Student: The target is a DUF1877 family protein from Micromonosporaceae, possibly just one domain of it.

Target sequence: MGVLYDYFRTGDEEAVAKLMAATDGGPVVREGGSPLVDALDAKGIDPSVVLGKVVSFALDVPWTAGLVGERLVWPDGPGPDPEYEGPWVAALSDRARDALAGVTDDQLPGLADRWSRIEELSHYSDMQPGAMLSVLHEFVGLARRARANAESLYCWICL

Starting minibinder: QKTVTIRLTSDGNIQVIFTDDDDPDDFDIVFIPPDPDDYPPSELAAAQLKRRNTLKLINRFLNGDDDAASFRQRRRRRFFRR

Structure prediction before any mutation:
């Protein structure tokens, strides 16, 4: 089974649409060659729940389902077709981007350790040491680059 | 044997776990939004799509109808030992 979450940064919704056209709807993370966009393969990390948990830790607020602001930006008009089963792209809020971008290197180990212990990850019984630290480091880097370029974070989702 | 496990976590998330006893490392976890009617309009469409497609995924998985489009790839989660 291939449930995928590809996170990326780009300028706006028009750029998302162009990327989707260029890739025929994804995936955004590609094997080989030069990447089309600065992106992160984060299989297993749902934006609203798993990523939202570490965002809540970084902000020191309770987690909520809407914390990362997951807003549908592609495909256009998704509500009318109940048969649509393909991928979609959600925009994450500027708050989520800024929370991740604001994580300092000194904070990373503590946040990653706390992230590794959330109930929603308890099914992963053979998690590699340092895996969540490595993933968090990549998310923080992506968010810092997005903020530096006045860009948003997006997630391409395929179930 | 294919199994779907449904957990309600302490924060009220409905976690759906897809496992295959013949390939125990090849599982996926998704979440069903608990009540999309509470989302602001800008987030409602994504929540409804995720809910709808998760329910369809359950049916496909249990029926053995999990043929993926060509863009679905079996990637490993970054936190497994393998």

Where is the site?

Tutor: The binder's strands meet the target around V49, E120 and Y124, its helix lies near L72, E85 and W88, and its tail reaches D41 and M127. All structures and binding outcomes here are computed, not measured.

Student: The first candidate is T54M/D66Y. Helix residue T54 grazes target L159, and loop residue D66 grazes target M1. What happens?

Tutor: Predicted binding is greatly reduced, and the binder can no longer be placed reliably. Such faint original contacts don't explain this, and either mutation could be responsible.

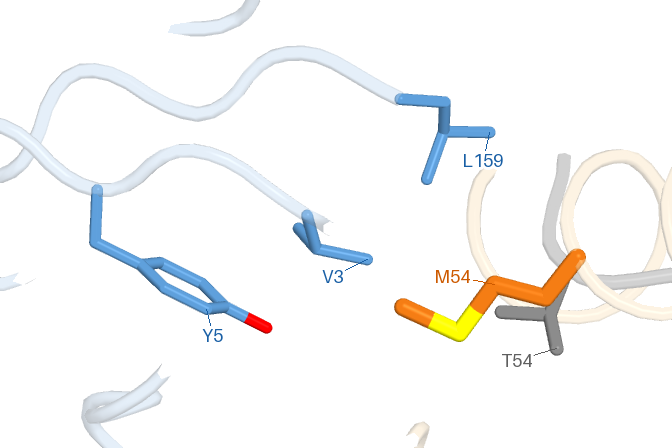
T54M near target V3, Y5 and L159, with the old side chain gray, the new one orange and target residues blue. Only one of the repeated predictions is pictured each time, with dashes for its possible hydrogen bonds; some don't hold up in repeat predictions, and the text doesn't count them.

Student: What about R77F, in the tail, where the arginine only brushes target K43?

Tutor: Predicted binding is improved, making this the running best. F77 rests against target K43, G44 and Y124. A ring probably suits these surfaces better than a positive charge beside a lysine.

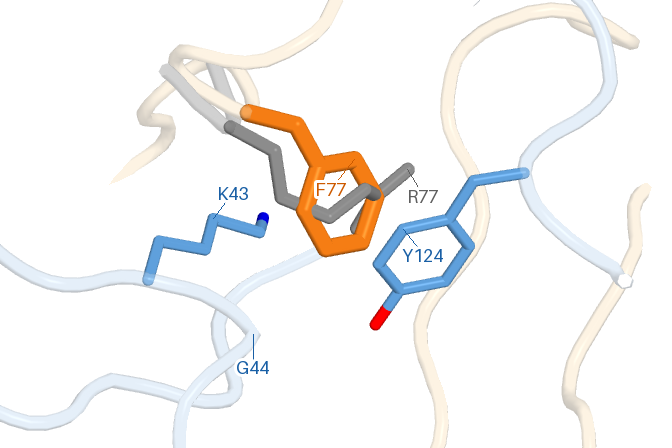
R77F with target K43, G44 and Y124.

Student: On that background comes F31N/R76P. Strand residue F31 touches target D46, V49, V50 and E120, while tail residue R76 skims target K43.

Tutor: The pair is predicted to boost binding and joins R77F in the running best. N31 hydrogen-bonds to target D46 and still touches V49, while P76 remains marginal. An amide may suit that acidic neighbor, and proline may stiffen the tail, but their effects can't be separated.

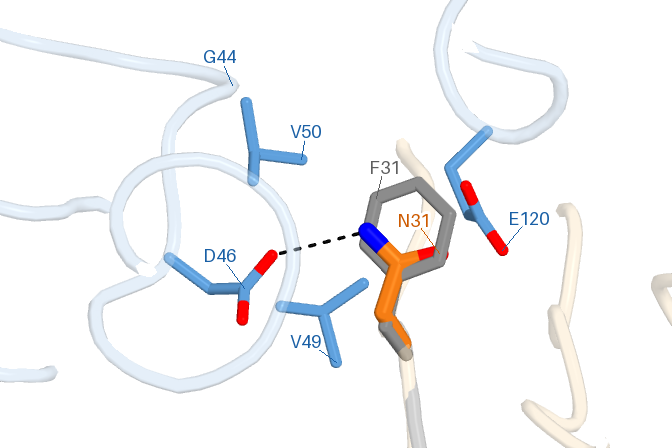
F31N with target D46, V49, V50 and E120.

Student: And F80L? That tail phenylalanine lies against target Y124 and M127.

Tutor: Predicted binding is essentially unchanged, so the running best stays. Leucine keeps those contacts and adds target D126, suggesting that a ring is unnecessary.

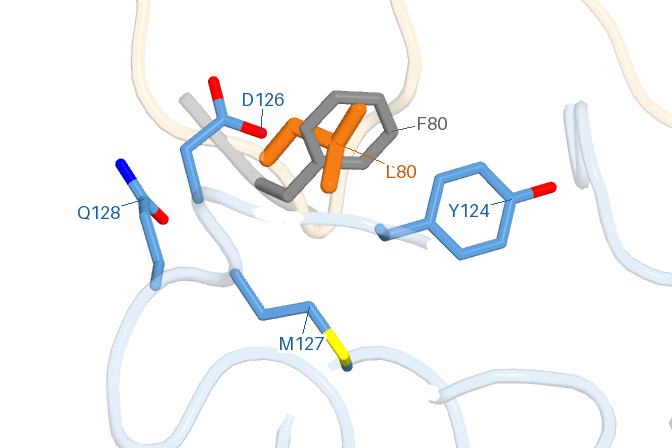
F80L with target Y124, D126 and M127.

Student: Next is L49F/R72Y. Helix residue L49 leans on target W88, and loop residue R72 hydrogen-bonds to the backbone of target E85 and L159.

Tutor: This is predicted to diminish binding. F49 adds target P80 and Y84, while Y72 trades the arginine's bonds for one to the G25 backbone and meets P27, P87 and W156. Losing those bonds may hurt, or F49 may disturb the helix, since binder A45 and A46 each lose contact.

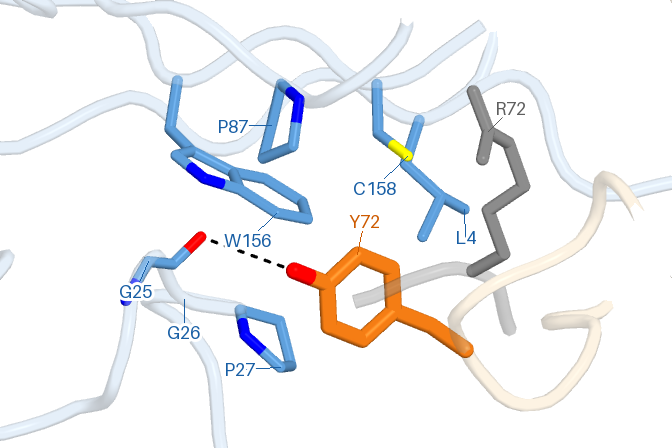
R72Y with target G25, P27, P87 and W156.

Student: How about R81L, near the tail's end? R81 shares a backbone hydrogen bond with target D126.

Tutor: Predicted binding stays about level. L81 loses that bond and only grazes target D126 and Q128, so the bond seems dispensable.

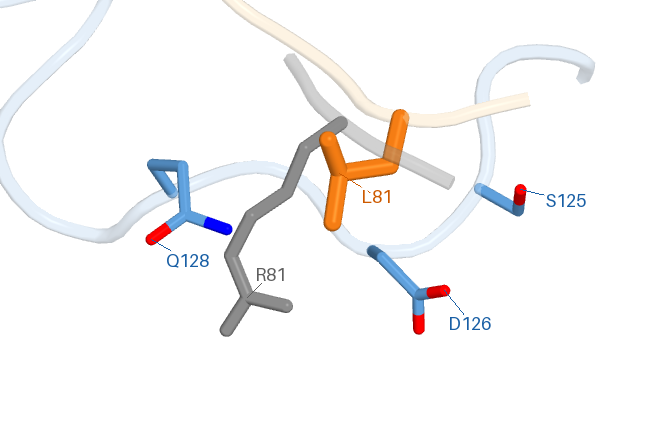
R81L with target S125, D126 and Q128.

Student: In the helix, K56 hydrogen-bonds to the backbone of target P82 and touches E83 and E85. What does K56Y do?

Tutor: It leaves predicted binding much the same. Tyrosine retains the P82 bond and the E85 contact, so a positive charge appears optional despite the nearby acids.

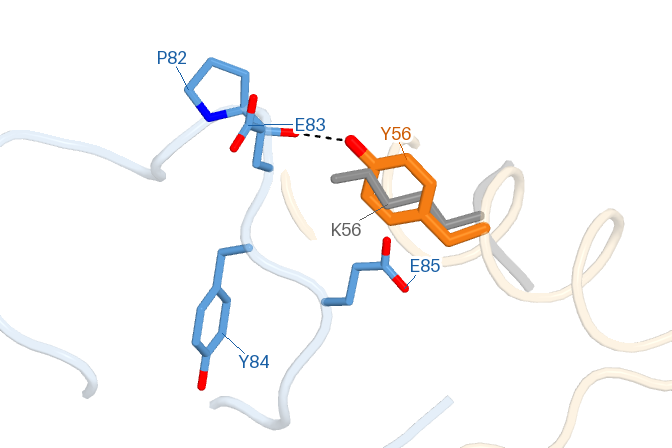
K56Y with target P82, E83 and E85.

Student: What if F77, lying against target K43, G44 and Y124, takes the mutation F77Y?

Tutor: Predicted binding is effectively unchanged. Tyrosine meets the same residues, so the ring probably does the work and the hydroxyl adds little.

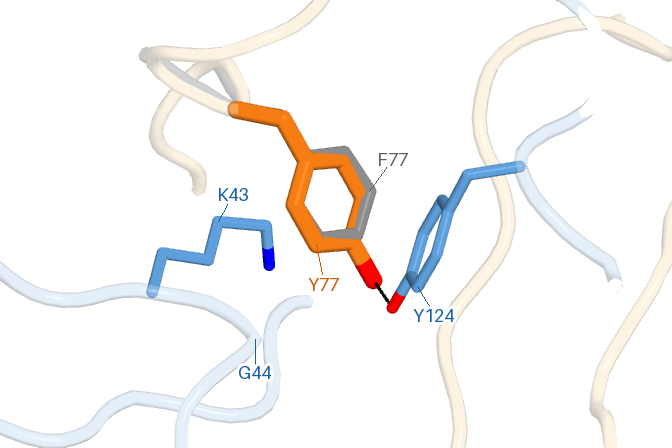
F77Y with target K43, G44 and Y124.

Student: Then F79M, where the tail phenylalanine contacts target I45 and V135?

Tutor: There is no clear change in predicted binding. M79 instead touches target G44, Y124 and M127 and makes a backbone hydrogen bond with Q128. Binder R78 takes over V135, so the tail may compensate by rearranging.

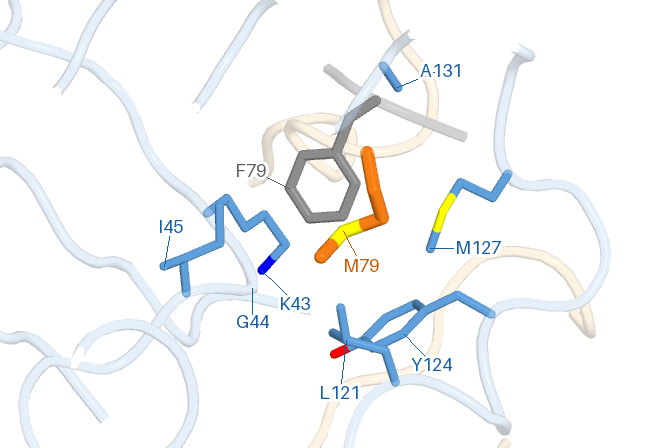
F79M with target G44, I45, Y124 and M127.

Student: Does R81K matter, given R81's backbone bond to target D126?

Tutor: Predicted binding is virtually unchanged. Lysine loses the bond and merely skims target S125, D126 and Q128. With leucine behaving similarly, charge seems unimportant here.

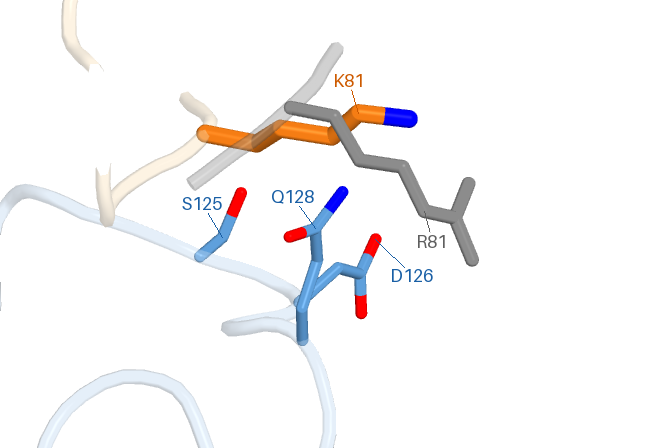
R81K with target S125, D126 and Q128.

Student: And F80W, enlarging the ring beside target Y124 and M127?

Tutor: Predicted binding holds about steady. Tryptophan keeps the same partners, so this spot apparently accepts hydrophobic side chains of various sizes.

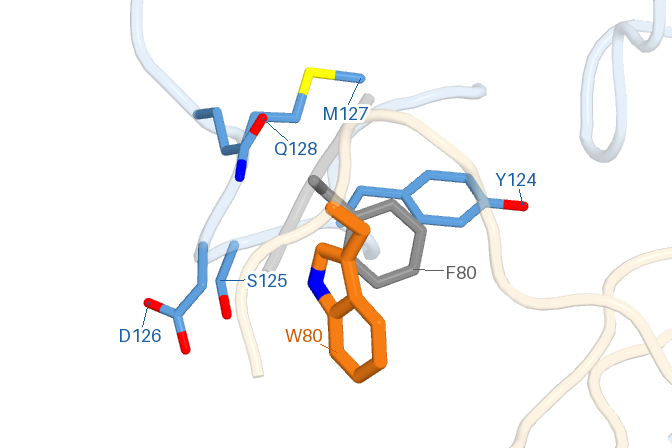
F80W with target Y124 and M127.

Student: Now D11A/V30R. Loop residue D11 forms a salt bridge with target K53, touches W63 and sits near the like-charged E120. Strand residue V30 contacts target V3.

Tutor: Predicted binding is sharply reduced. A11 keeps only W63, and R30 still touches V3, but binder D28 loses its V3 contact and its salt bridge to target K43. The missing bridges are a plausible cause, though neither mutation is tested alone.

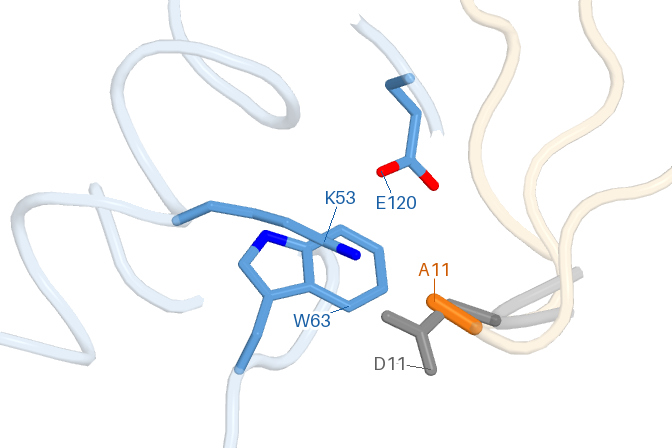
D11A with target K53, W63 and E120.

Student: What of F79W/F80L? F79 touches target I45 and V135, and F80 touches target Y124 and M127.

Tutor: Together they leave predicted binding about the same. W79 hydrogen-bonds to the backbone of target K43 and meets G44, Y124, M127 and V135, while L80 keeps its partners. The tail seems able to settle in several comparable ways.

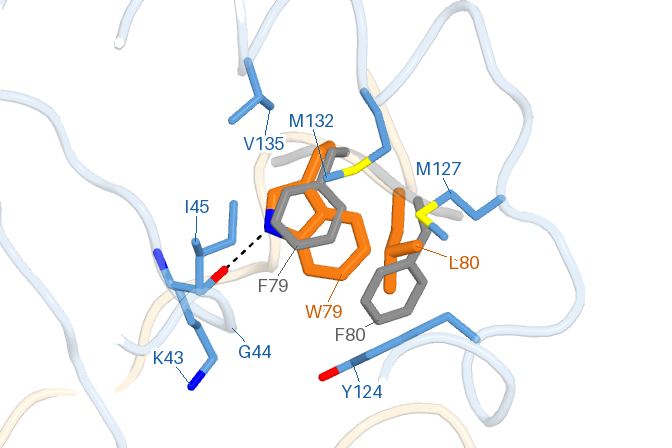
F79W/F80L with target K43, Y124, M127 and V135.

Student: Consider N53W in the helix. The asparagine touches target E85, W88 and L159 and hydrogen-bonds to the G86 backbone.

Tutor: This mutation is predicted to diminish binding. Tryptophan keeps those interactions, but binder R60 loses its bond to target L159, and binder F71 leaves target G86 and P87. The bulky ring probably displaces its neighbors.

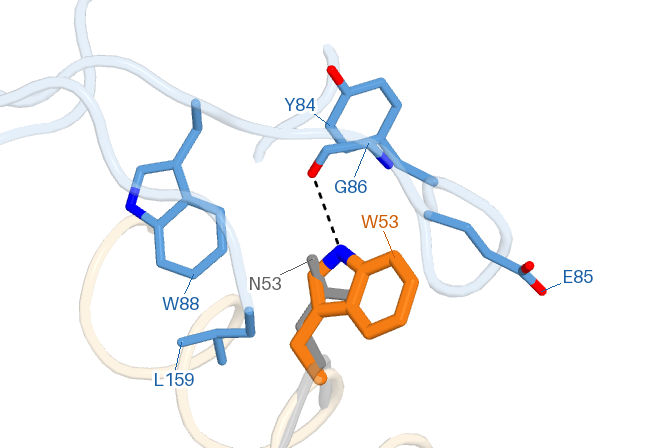
N53W with target E85, G86, W88 and L159.

Student: And F18M/P34E? Strand residue F18 brushes target M1, and loop residue P34 brushes target W63 and A65.

Tutor: Predicted binding is roughly unchanged. M18 has no lasting target contact and E34 only grazes A65, so both positions look peripheral.

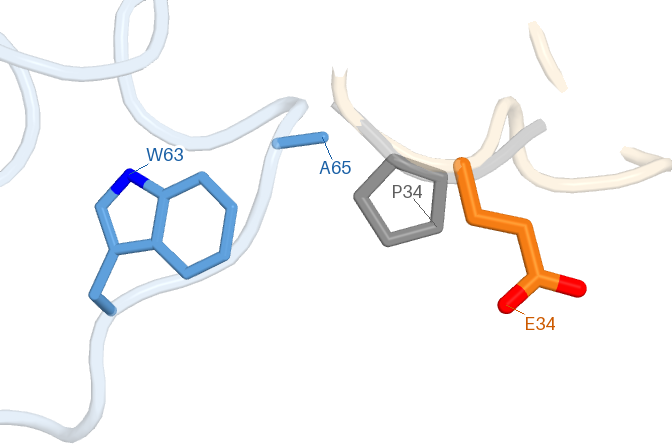
P34E with target W63 and A65.

Student: How does Q15K/D28L fare, in the strands? Q15 touches target E120 and hydrogen-bonds to its backbone. D28 touches target M1 and V3, bonds to the V3 backbone and forms a salt bridge with K43.

Tutor: Predicted binding is reduced. K15 bonds instead to the backbone of target E119 and to S122 and H123, while binder R7 loses its S122 bond. L28 touches target M1, G2 and V3 but cannot make the aspartate's polar links. Either disruption might explain the drop.

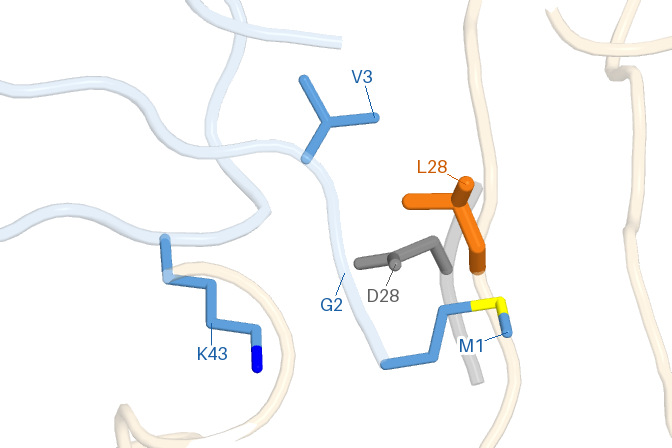
D28L with target M1, G2, V3 and K43.

Student: Which design is best overall?

Tutor: The one carrying F31N/R76P/R77F. Its predicted binding is greatly improved over the start, and its interface is modelled with confidence.

Final sequence: QKTVTIRLTSDGNIQVIFTDDDDPDDFDIVNIPPDPDDYPPSELAAAQLKRRNTLKLINRFLNGDDDAASFRQRRPFRFFRR

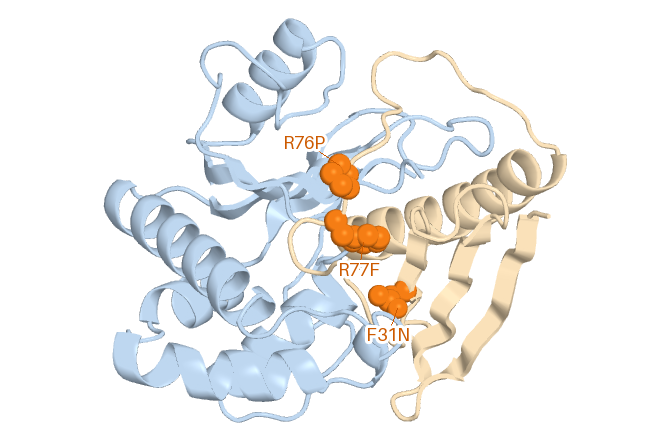
The final complex, with the target pale blue, the binder pale orange and the side chains that differ from the start as orange spheres.

Student: So what does this target want from a binder?

Tutor: The predictions favor an aromatic ring at binder position 77, against target K43, G44 and Y124. They also favor N31, bonding to target D46, together with P76. Binder positions 79 and 80 accept the various hydrophobic residues tried, while 56 and 81 need no charge.

They favor keeping binder D11 and D28 opposite target K53 and K43, along with Q15 and R72 for backbone bonds and L49 against target W88, though this evidence comes from paired mutations. Binder R7, T9, S10 and N13 hydrogen-bond around target E119 and E120, and binder R60, R75 and R78 pair with target acids, but these positions are untested.

The predictions argue against tryptophan at binder position 53, where the compact asparagine fits, and against T54M/D66Y. Above all, they discourage trading established salt bridges and hydrogen bonds for extra hydrophobic contact.